Side-chain changes in a minibinder against a chitin-binding type-3 domain-containing protein

The target is a chitin-binding type-3 domain-containing protein.

Target sequence: MLIDGLKFTEIPSGNKSVVTFQRKVFENLKPLIDSFEVGVIHEISFDDENITHKMYTEPMTFSKSDDSYIISFILTDVPQKDIDAKNFNEVKPLVNNCLQTASIETVKKYISFLNVWTAGTRYKKGQRVSYKNVPYSVISDVTAEEAKTPDVSEKLYENLLKKKQEIKPWNDKTVYNKGDLVIARGIVFISNINNNKGNEPGFGSTWDYYKEK

Starting binder sequence: MKKEEEVIDEVAEKRGLKKQEKVILEFLVALREISSSKKVKEFLTKNVDDQPSLSARKIVRNMIEVLEILDKQ

Structure prediction before any mutation:
């Protein structure tokens, strides 16, 4: 059983666990002390499938024997909402990365995952950020300035909601994904699969007639 | 053919993730609508071992599994 990847001795007592470490060298306690701060959530696991969460909330205890040092931390259960918030914040950067190349429709739907524009931040050309819940694309490399916010700096940031997406004619060499729109024979179709290449709209079942909601 | 929500529920039950189901659902819906399943799976696979916690790594692995199931339908 591991806590944050470290072997430990656990003594459970109701909703509390006493987590104990033993070290022969006093200086080897410091990494443990530094990692156990009040309110920090720790992971206890047997394996990758059985993960539980505890929080350090009470003063540590320390003792010395003839040949070793013993340190103990008292951990308590974590409210599920705090576990969920931690998990969301830890995985959110992956979603933001995917939104950098997504369709504008998808960016609009999931704008809460897009990094918020922050003065002082260095942005690269083509990077996408949100400001007051509006998505922008950075036109050229820039360090964000407090007076030059995206909503008033059209030379620095392109408002993605004002960019019209042109529905282009179907092309047999283009790879389409689920939700992509094409026009063929004057009719608008929507792809119902990912990796849709070479499937002519109106023939077979990989395209649906599109009706705007 | 199974709906995405049904596949997510099955994976969450199989892997014991019911308490994280809404987090997985939110991320999977966002990722699936962004790019082809192949690109998303490659990106997640590349980043799964670099997650800051075991719980985050487990979430990413389960996203990959859902994508694999949906792609086989």
């Amino acid at each position: 059983m591991l806590i944050d990847g470290l072997k430990f001795t656990e003594i459970p007592s109701g909703n509390k666990s006493v987590v104990t470490f033993q070290r022969k060298v006093f200086e080897n306690l410091k990494p443990l002390i530094d990692s156990f701060e009040v309110g920090v959530i720790h992971e206890i696991s047997f394996d990758d499938e059985n993960i539980t969460h505890k929080m350090y909330t009470e003063p540590m205890t320390f003792s010395k024997s003839d040949d070793s040092y013993i340190i103990s931390f008292i951990l308590t259960d974590v409210p599920q909402k705090d576990i969920d918030a931690k998990n969301f914040n830890e995985v959110k950067p992956l979603v933001n990365n995917c939104l950098q190349t997504a369709s504008i429709e998808t960016v609009k739907k999931y704008i809460s995952f897009l990094n918020v524009w922050t003065a002082g931040t260095r942005y690269k050309k083509g990077q996408r950020v949100s400001y007051k819940n509006v998505p922008y694309s950075v036109i050229s490399d820039v360090t964000a300035e407090e007076a030059k916010t995206p909503d008033v700096s059209e030379k620095l940031y392109e408002n993605l909601l004002k960019k019209k997406q042109e529905i282009k004619p179907w092309n047999d060499k283009t790879v389409y994904n689920k939700g992509d729109l094409v026009i063929a024979r004057g009719i608008v179709f929507i792809s119902n699969i990912n990796n849709n290449k070479g499937n002519e709209p109106g023939f077979g079942s990989t395209w649906d007639y599109y009706k705007e909601k | 053919m199974k709906k995405e929500e049904e596949v997510i529920d099955e994976v969450a039950e199989k892997r014991g993730l019911k308490k994280q189901e809404k987090v997985i659902l939110e991320f999977l819906v966002a990722l699936r609508e962004i790019s082809s399943s192949k690109k998303v799976k490659e990106f997640l696979t590349k980043n799964v071992d670099d997650q800051p916690s075991l719980s985050a790594r487990k979430i990413v692995r389960n996203m990959i599994e859902v994508l694999e199931i949906l792609d086989k339908q």

All structures here are models, and every effect on binding is predicted from them rather than measured.

1. The first variant is F27M/R57Y. In the binder's second helix, F27 rests against a hydrophobic patch formed by target F88, V91, V95 and F113, while R57, in helix 4, forms a salt bridge with target D48. Predicted binding is sharply reduced, so the starting design remains the running best. The variant has no reliable bound arrangement to inspect, but giving up both a rigid aromatic ring and a charge pair may explain the loss.

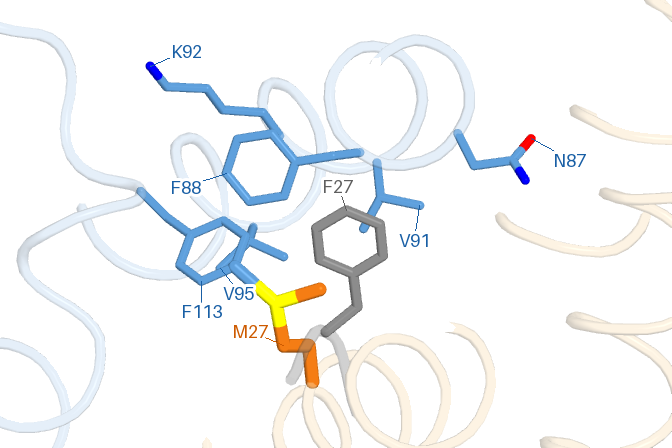
F27M, with the binder's old side chain in gray, the new one in orange, and target residues including F88, V91, V95 and F113 in blue. Dashes in these pictures mark polar contacts in a single prediction; the text counts only contacts that most of the models share.

2. E33M/S55N changes polar residues on separate binder helices. E33, in helix 2, pairs with target K109. S55, in helix 4, hydrogen-bonds to target E43 and H53, with its backbone also bonding to E43. The calculation strongly disfavors this variant and cannot place it with confidence. Methionine cannot replace glutamate's polar interactions, and asparagine may be too long for serine's hydrogen-bond geometry.

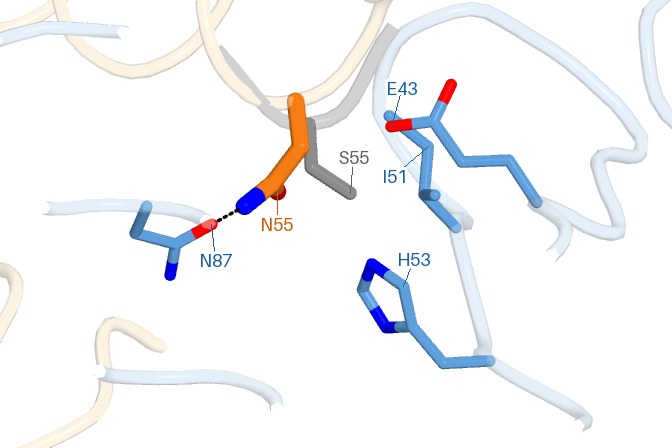
S55N beside target E43, I51, H53 and N87.

3. In A30L/S36N, the binder's helix 2 alanine starts out against target Y110, and the loop serine only grazes target N194 and N195. Predicted binding is essentially unchanged, and neither mutation is kept. L30 reaches target V95 and F113 as well as Y110, and N36 settles against target N195. Elsewhere, binder R61 loses its salt bridge to target D48, so gains and losses may cancel.

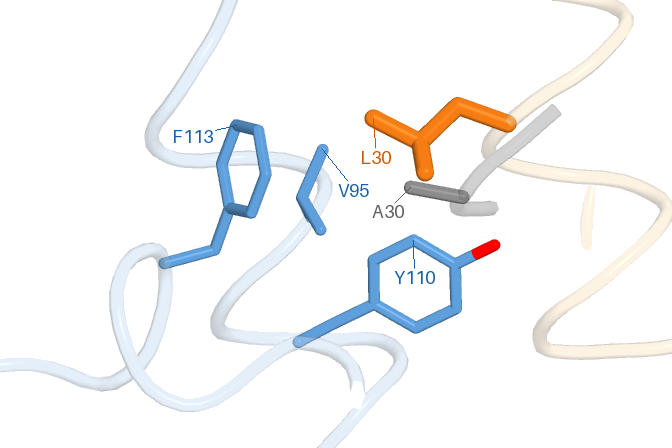
A30L with target V95, Y110 and F113.

4. Next comes P52I/V60E. Binder P52 lies against target E90 from the loop before helix 4, and V60, within that helix, brushes target L94. The variant comes out far behind in the prediction, with no dependable bound model. Removing proline may loosen the loop, or the new glutamate may be poorly tolerated beside a hydrophobic surface.

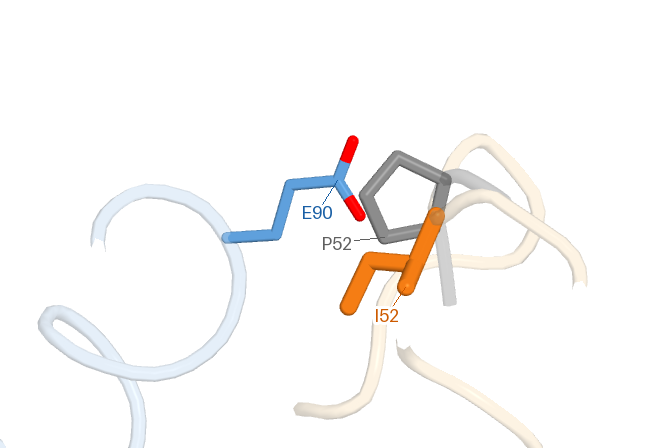
P52I next to target E90.

5. A30P/F43L replaces the binder alanine beside target Y110, along with a helix 3 phenylalanine that covers target L94, N97 and C98. Predicted binding improves, making this the running best. P30 touches target V95 as well as Y110, while L43 retains only L94. Binder Q20 now meets target D84, and binder I24 gains target N87 and F88. Proline often bends a helix and leucine takes less room than phenylalanine, so either could help helix 2 lie closer to the target.

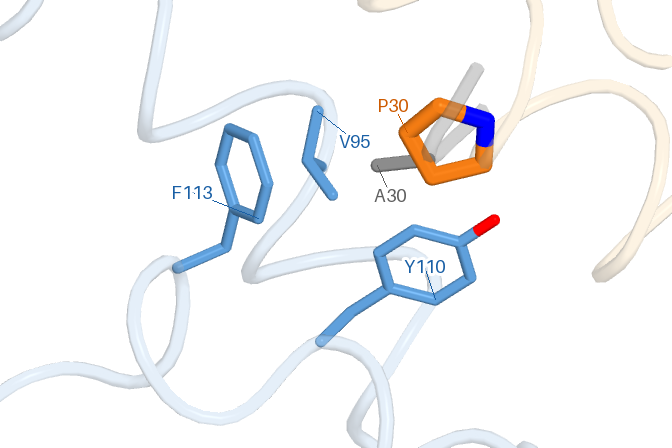
A30P near target V95, Y110 and F113.

6. F27R/L43R puts arginine at two hydrophobic binder positions: F27 faces target F88, V91, V95 and F113, and L43 contacts target L94. Predicted binding is much weaker than for the running best. No convincing complex emerges, plausibly because burying a charge against nonpolar side chains strips away its water without supplying a partner.

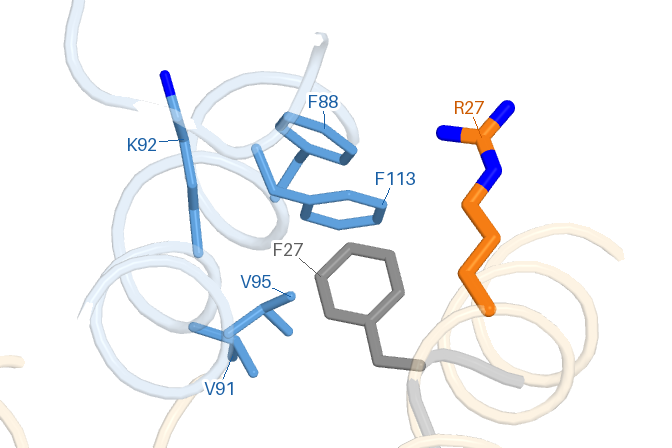
F27R overlaid on the earlier design's pose, with target F88, V91, V95 and F113.

7. K18S/I24N alters a binder loop lysine that skims target Q80 and a helix 2 isoleucine nestled against target N87, F88 and V91. The calculation disfavors the pair. S18 has no consistent partner, N24 keeps only a faint contact with target N87, and binder F27 loses target V95. Replacing a branched hydrocarbon with a polar amide probably loosens this packing, though K18S may contribute.

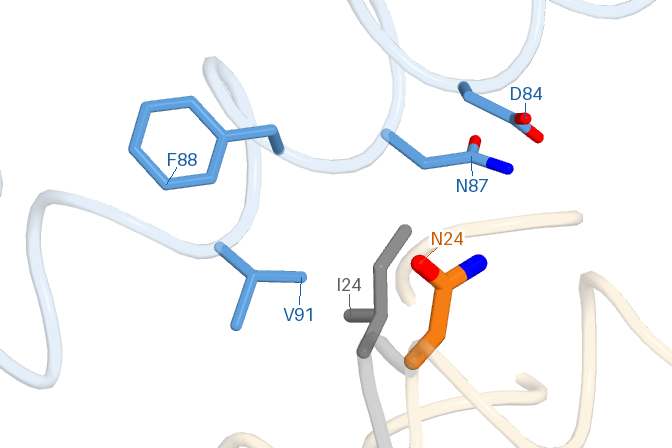
I24N among target D84, N87, F88 and V91.

8. Q20K/N47K adds lysines where binder Q20, in helix 2, meets target D84 and binder N47, in helix 3, lightly touches target L94. Predicted binding is reduced. K20 lies against D84 without forming a salt bridge, K47 leans on L94, and binder I24 loses target F88. An opposite charge nearby does not guarantee a charge pair, and the lost packing may outweigh anything the lysines add.

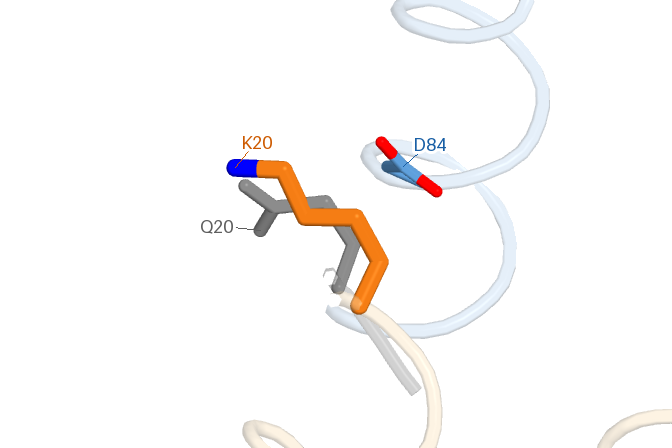
Q20K alongside target D84.

9. F27W/S55N enlarges the binder ring facing target F88, V91, V95 and F113, and again replaces the serine bonded to target E43 and H53. This combination falls far behind in the prediction, and its placement is uncertain. Tryptophan may crowd the patch. S55N is also suspect, having now appeared in two heavily disfavored variants, although neither isolates it.

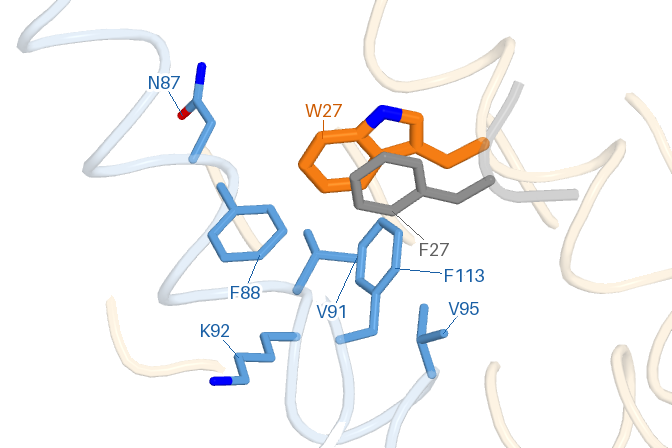
F27W with surrounding target residues, including F88, V91, V95 and F113.

10. E4L/F27L combines a change at binder E4, which sits in helix 1 without a regular target partner, with a smaller hydrophobic residue opposite target F88, V91, V95 and F113. The calculation favors it, and both mutations join the running best. L27 keeps the same partners, while L4 still makes no lasting contact. Binder M63 gains target V91, and binder I34 loses target A102. The patch apparently needs no aromatic ring. Leucine may fit more easily, but E4L could also help through the binder's own fold.

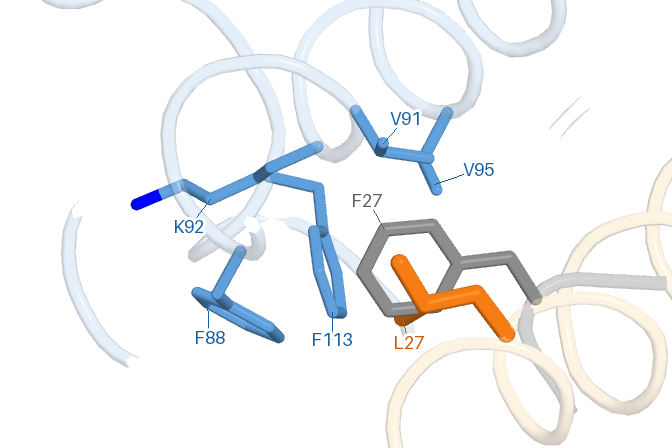
F27L facing target F88, V91, K92, V95 and F113.

11. K58E/R61A removes positive charge from binder helix 4, where K58 hydrogen-bonds to the backbone of target E49 and R61 just reaches target D48. Predicted binding drops steeply. E58 only brushes target I51, A61 has no stable partner, and binder L31, L43 and P52 lose target C98, L94 and E90, respectively. A likely reason is that the target's acidic loop suits a basic neighbor and repels an acidic one.

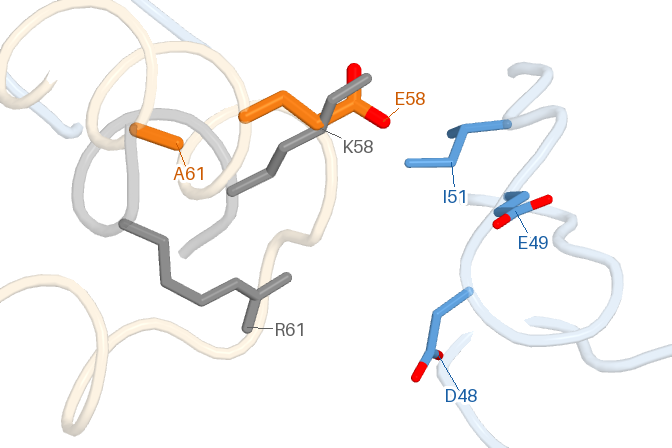
K58E/R61A opposite target D48, E49 and I51.

12. In L31Y/A56E, the binder's helix 2 leucine begins against target V95 and C98, and its helix 4 alanine is in marginal contact with target E90 and V91. The variant is heavily disfavored by the calculation, which gives no trustworthy binding geometry. Both replacements are larger and more polar. Tyrosine may not fit the hydrophobic surface, and glutamate may be repelled by target E90.

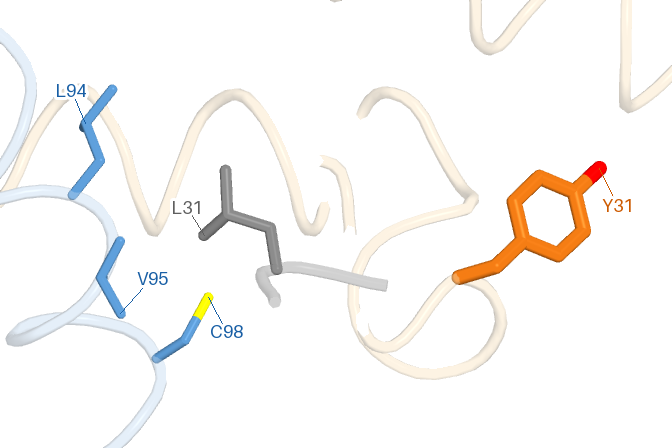
L31Y superimposed on the earlier design's pose, near target L94, V95 and C98.

13. E33F/M63Y introduces two aromatic rings. Binder E33 lies against target K109 and Y110, forming a salt bridge with the first and a hydrogen bond with the second, while M63, in helix 4, contacts target V91. Predicted binding is far weaker, and the binder finds no well-defined position. Phenylalanine cannot make glutamate's polar bonds, and tyrosine may be too rigid for the space methionine fills.

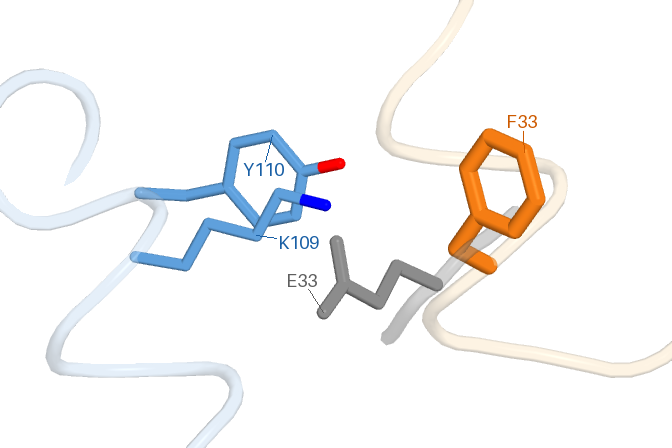
E33F beside target K109 and Y110.

14. L31F/R61Y swaps the binder leucine on target V95 and C98 and the arginine at the edge of target D48. It comes out far behind the running best in the prediction. F31 keeps leucine's partners and adds target L94, whereas Y61 makes no persistent contact. These contacts do not explain so large a drop, though crowding at position 31 or lost positive charge near the acidic loop could matter.

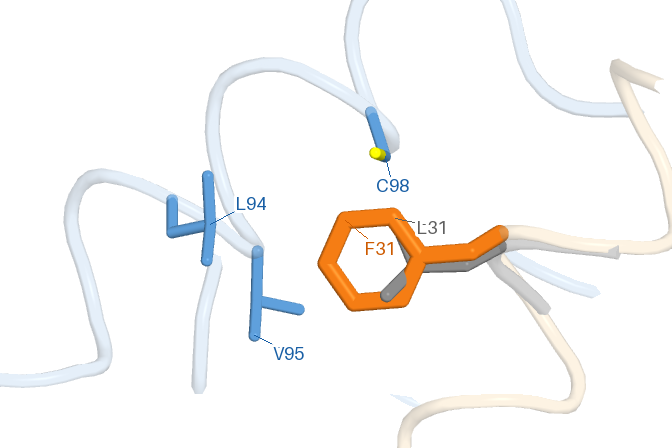
L31F with target L94, V95 and C98, the old binder overlaid on the new pose.

15. E33R/L54A reverses the binder charge beside target K109 and Y110, and shortens L54, a helix 4 residue that touches target I51 and bonds through its backbone to target E43. The calculation shows a large reduction in binding. A54 preserves both interactions, and R33 still rests on Y110 but brings its positive charge close to K109. Repulsion is a plausible cause, although alanine also offers I51 less surface.

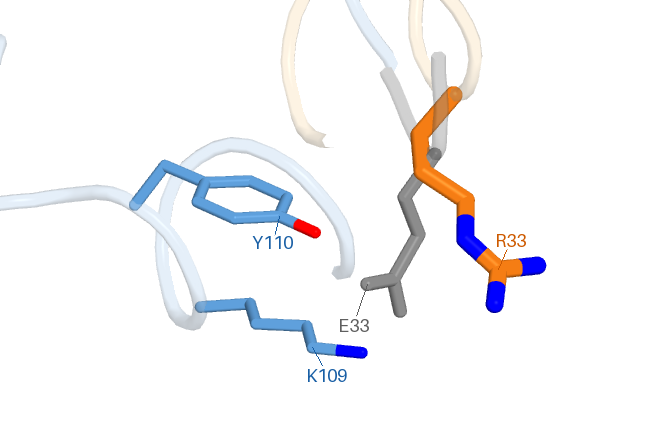
E33R next to target K109 and Y110.

16. L27G/Q51K removes the binder side chain facing target F88, V91, V95 and F113, and replaces a loop glutamine that only skirts target E90, V91 and L94. Predicted binding is stronger, and this becomes the running best. K51 forms a salt bridge with E90, while G27 scarcely reaches V95 and F113. Binder V29 gains target Y110 and binder P30 gains target V95 and L99, though binder L31 loses target C98 and binder E33 gives up its bonds to target K109 and Y110. The gain could come from the new charge pair, from glycine letting helix 2 resettle, or from both.

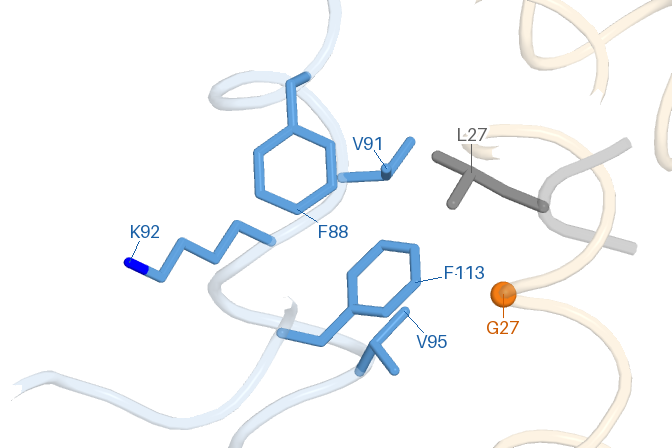
L27G opposite target F88, V91, K92, V95 and F113.

17. I24S/G27Q places polar side chains along binder helix 2, where I24 sits against target N87, F88 and V91 and G27 is just within reach of target V95 and F113. The variant is strongly disfavored by the calculation and is not kept. Its bound arrangement is unresolved, but serine probably sacrifices hydrophobic packing, and glutamine may push an amide into a tight, nonpolar space.

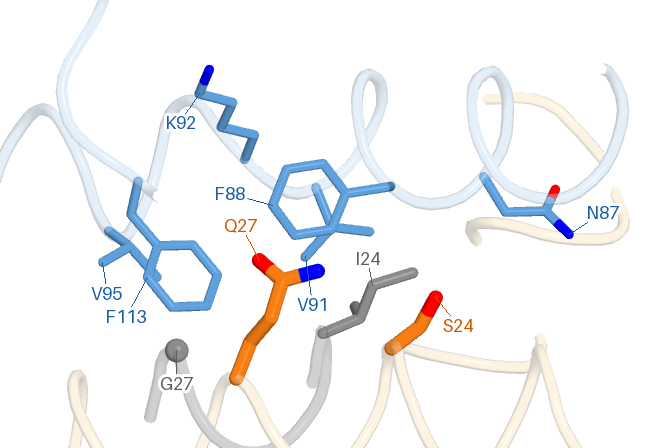
I24S/G27Q with target residues including N87, F88, V91, V95 and F113.

The best design overall is variant 16, which carries E4L/F27G/A30P/F43L/Q51K relative to the start. Its predicted binding is far stronger than that of the starting design, and its interface is modelled with confidence.

Final binder sequence: MKKLEEVIDEVAEKRGLKKQEKVILEGLVPLREISSSKKVKELLTKNVDDKPSLSARKIVRNMIEVLEILDKQ

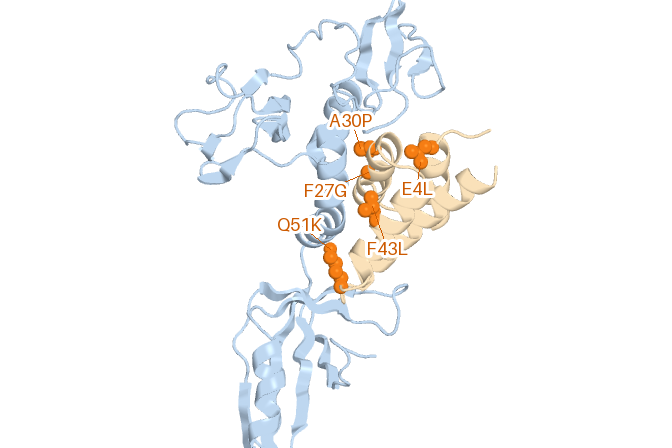
The whole final complex, with the target in pale blue, the binder in pale orange and side chains that differ from the start as orange spheres.

The predictions favor a binder whose helix 2 lays compact, nonpolar residues along the target's hydrophobic surface. Binder I24 covers target N87, F88 and V91, and binder V29, P30, L31 and I34 together span target L94, V95, C98, L99, A102 and Y110. At binder position 27, the favored variants carry leucine or, in the best design, glycine.

Around that surface, the predictions favor matched polar groups. Binder E33 ends up hydrogen-bonded to target S103 and T106, and binder K51 pairs with target E90. In helix 4, the backbones of L54 and S55 bond to target E43, the small S55 side chain bonds to target E43 and H53, and R61 supplies positive charge to target D48 and E49.

The changes to avoid in the binder, by these calculations, are polar residues at 24, long, bulky or charged ones at 27, aromatic rings at 31, replacing E33 or S55, and stripping basic residues from helix 4. Because every variant changes two positions at once, each of these preferences is an inference from paired mutations.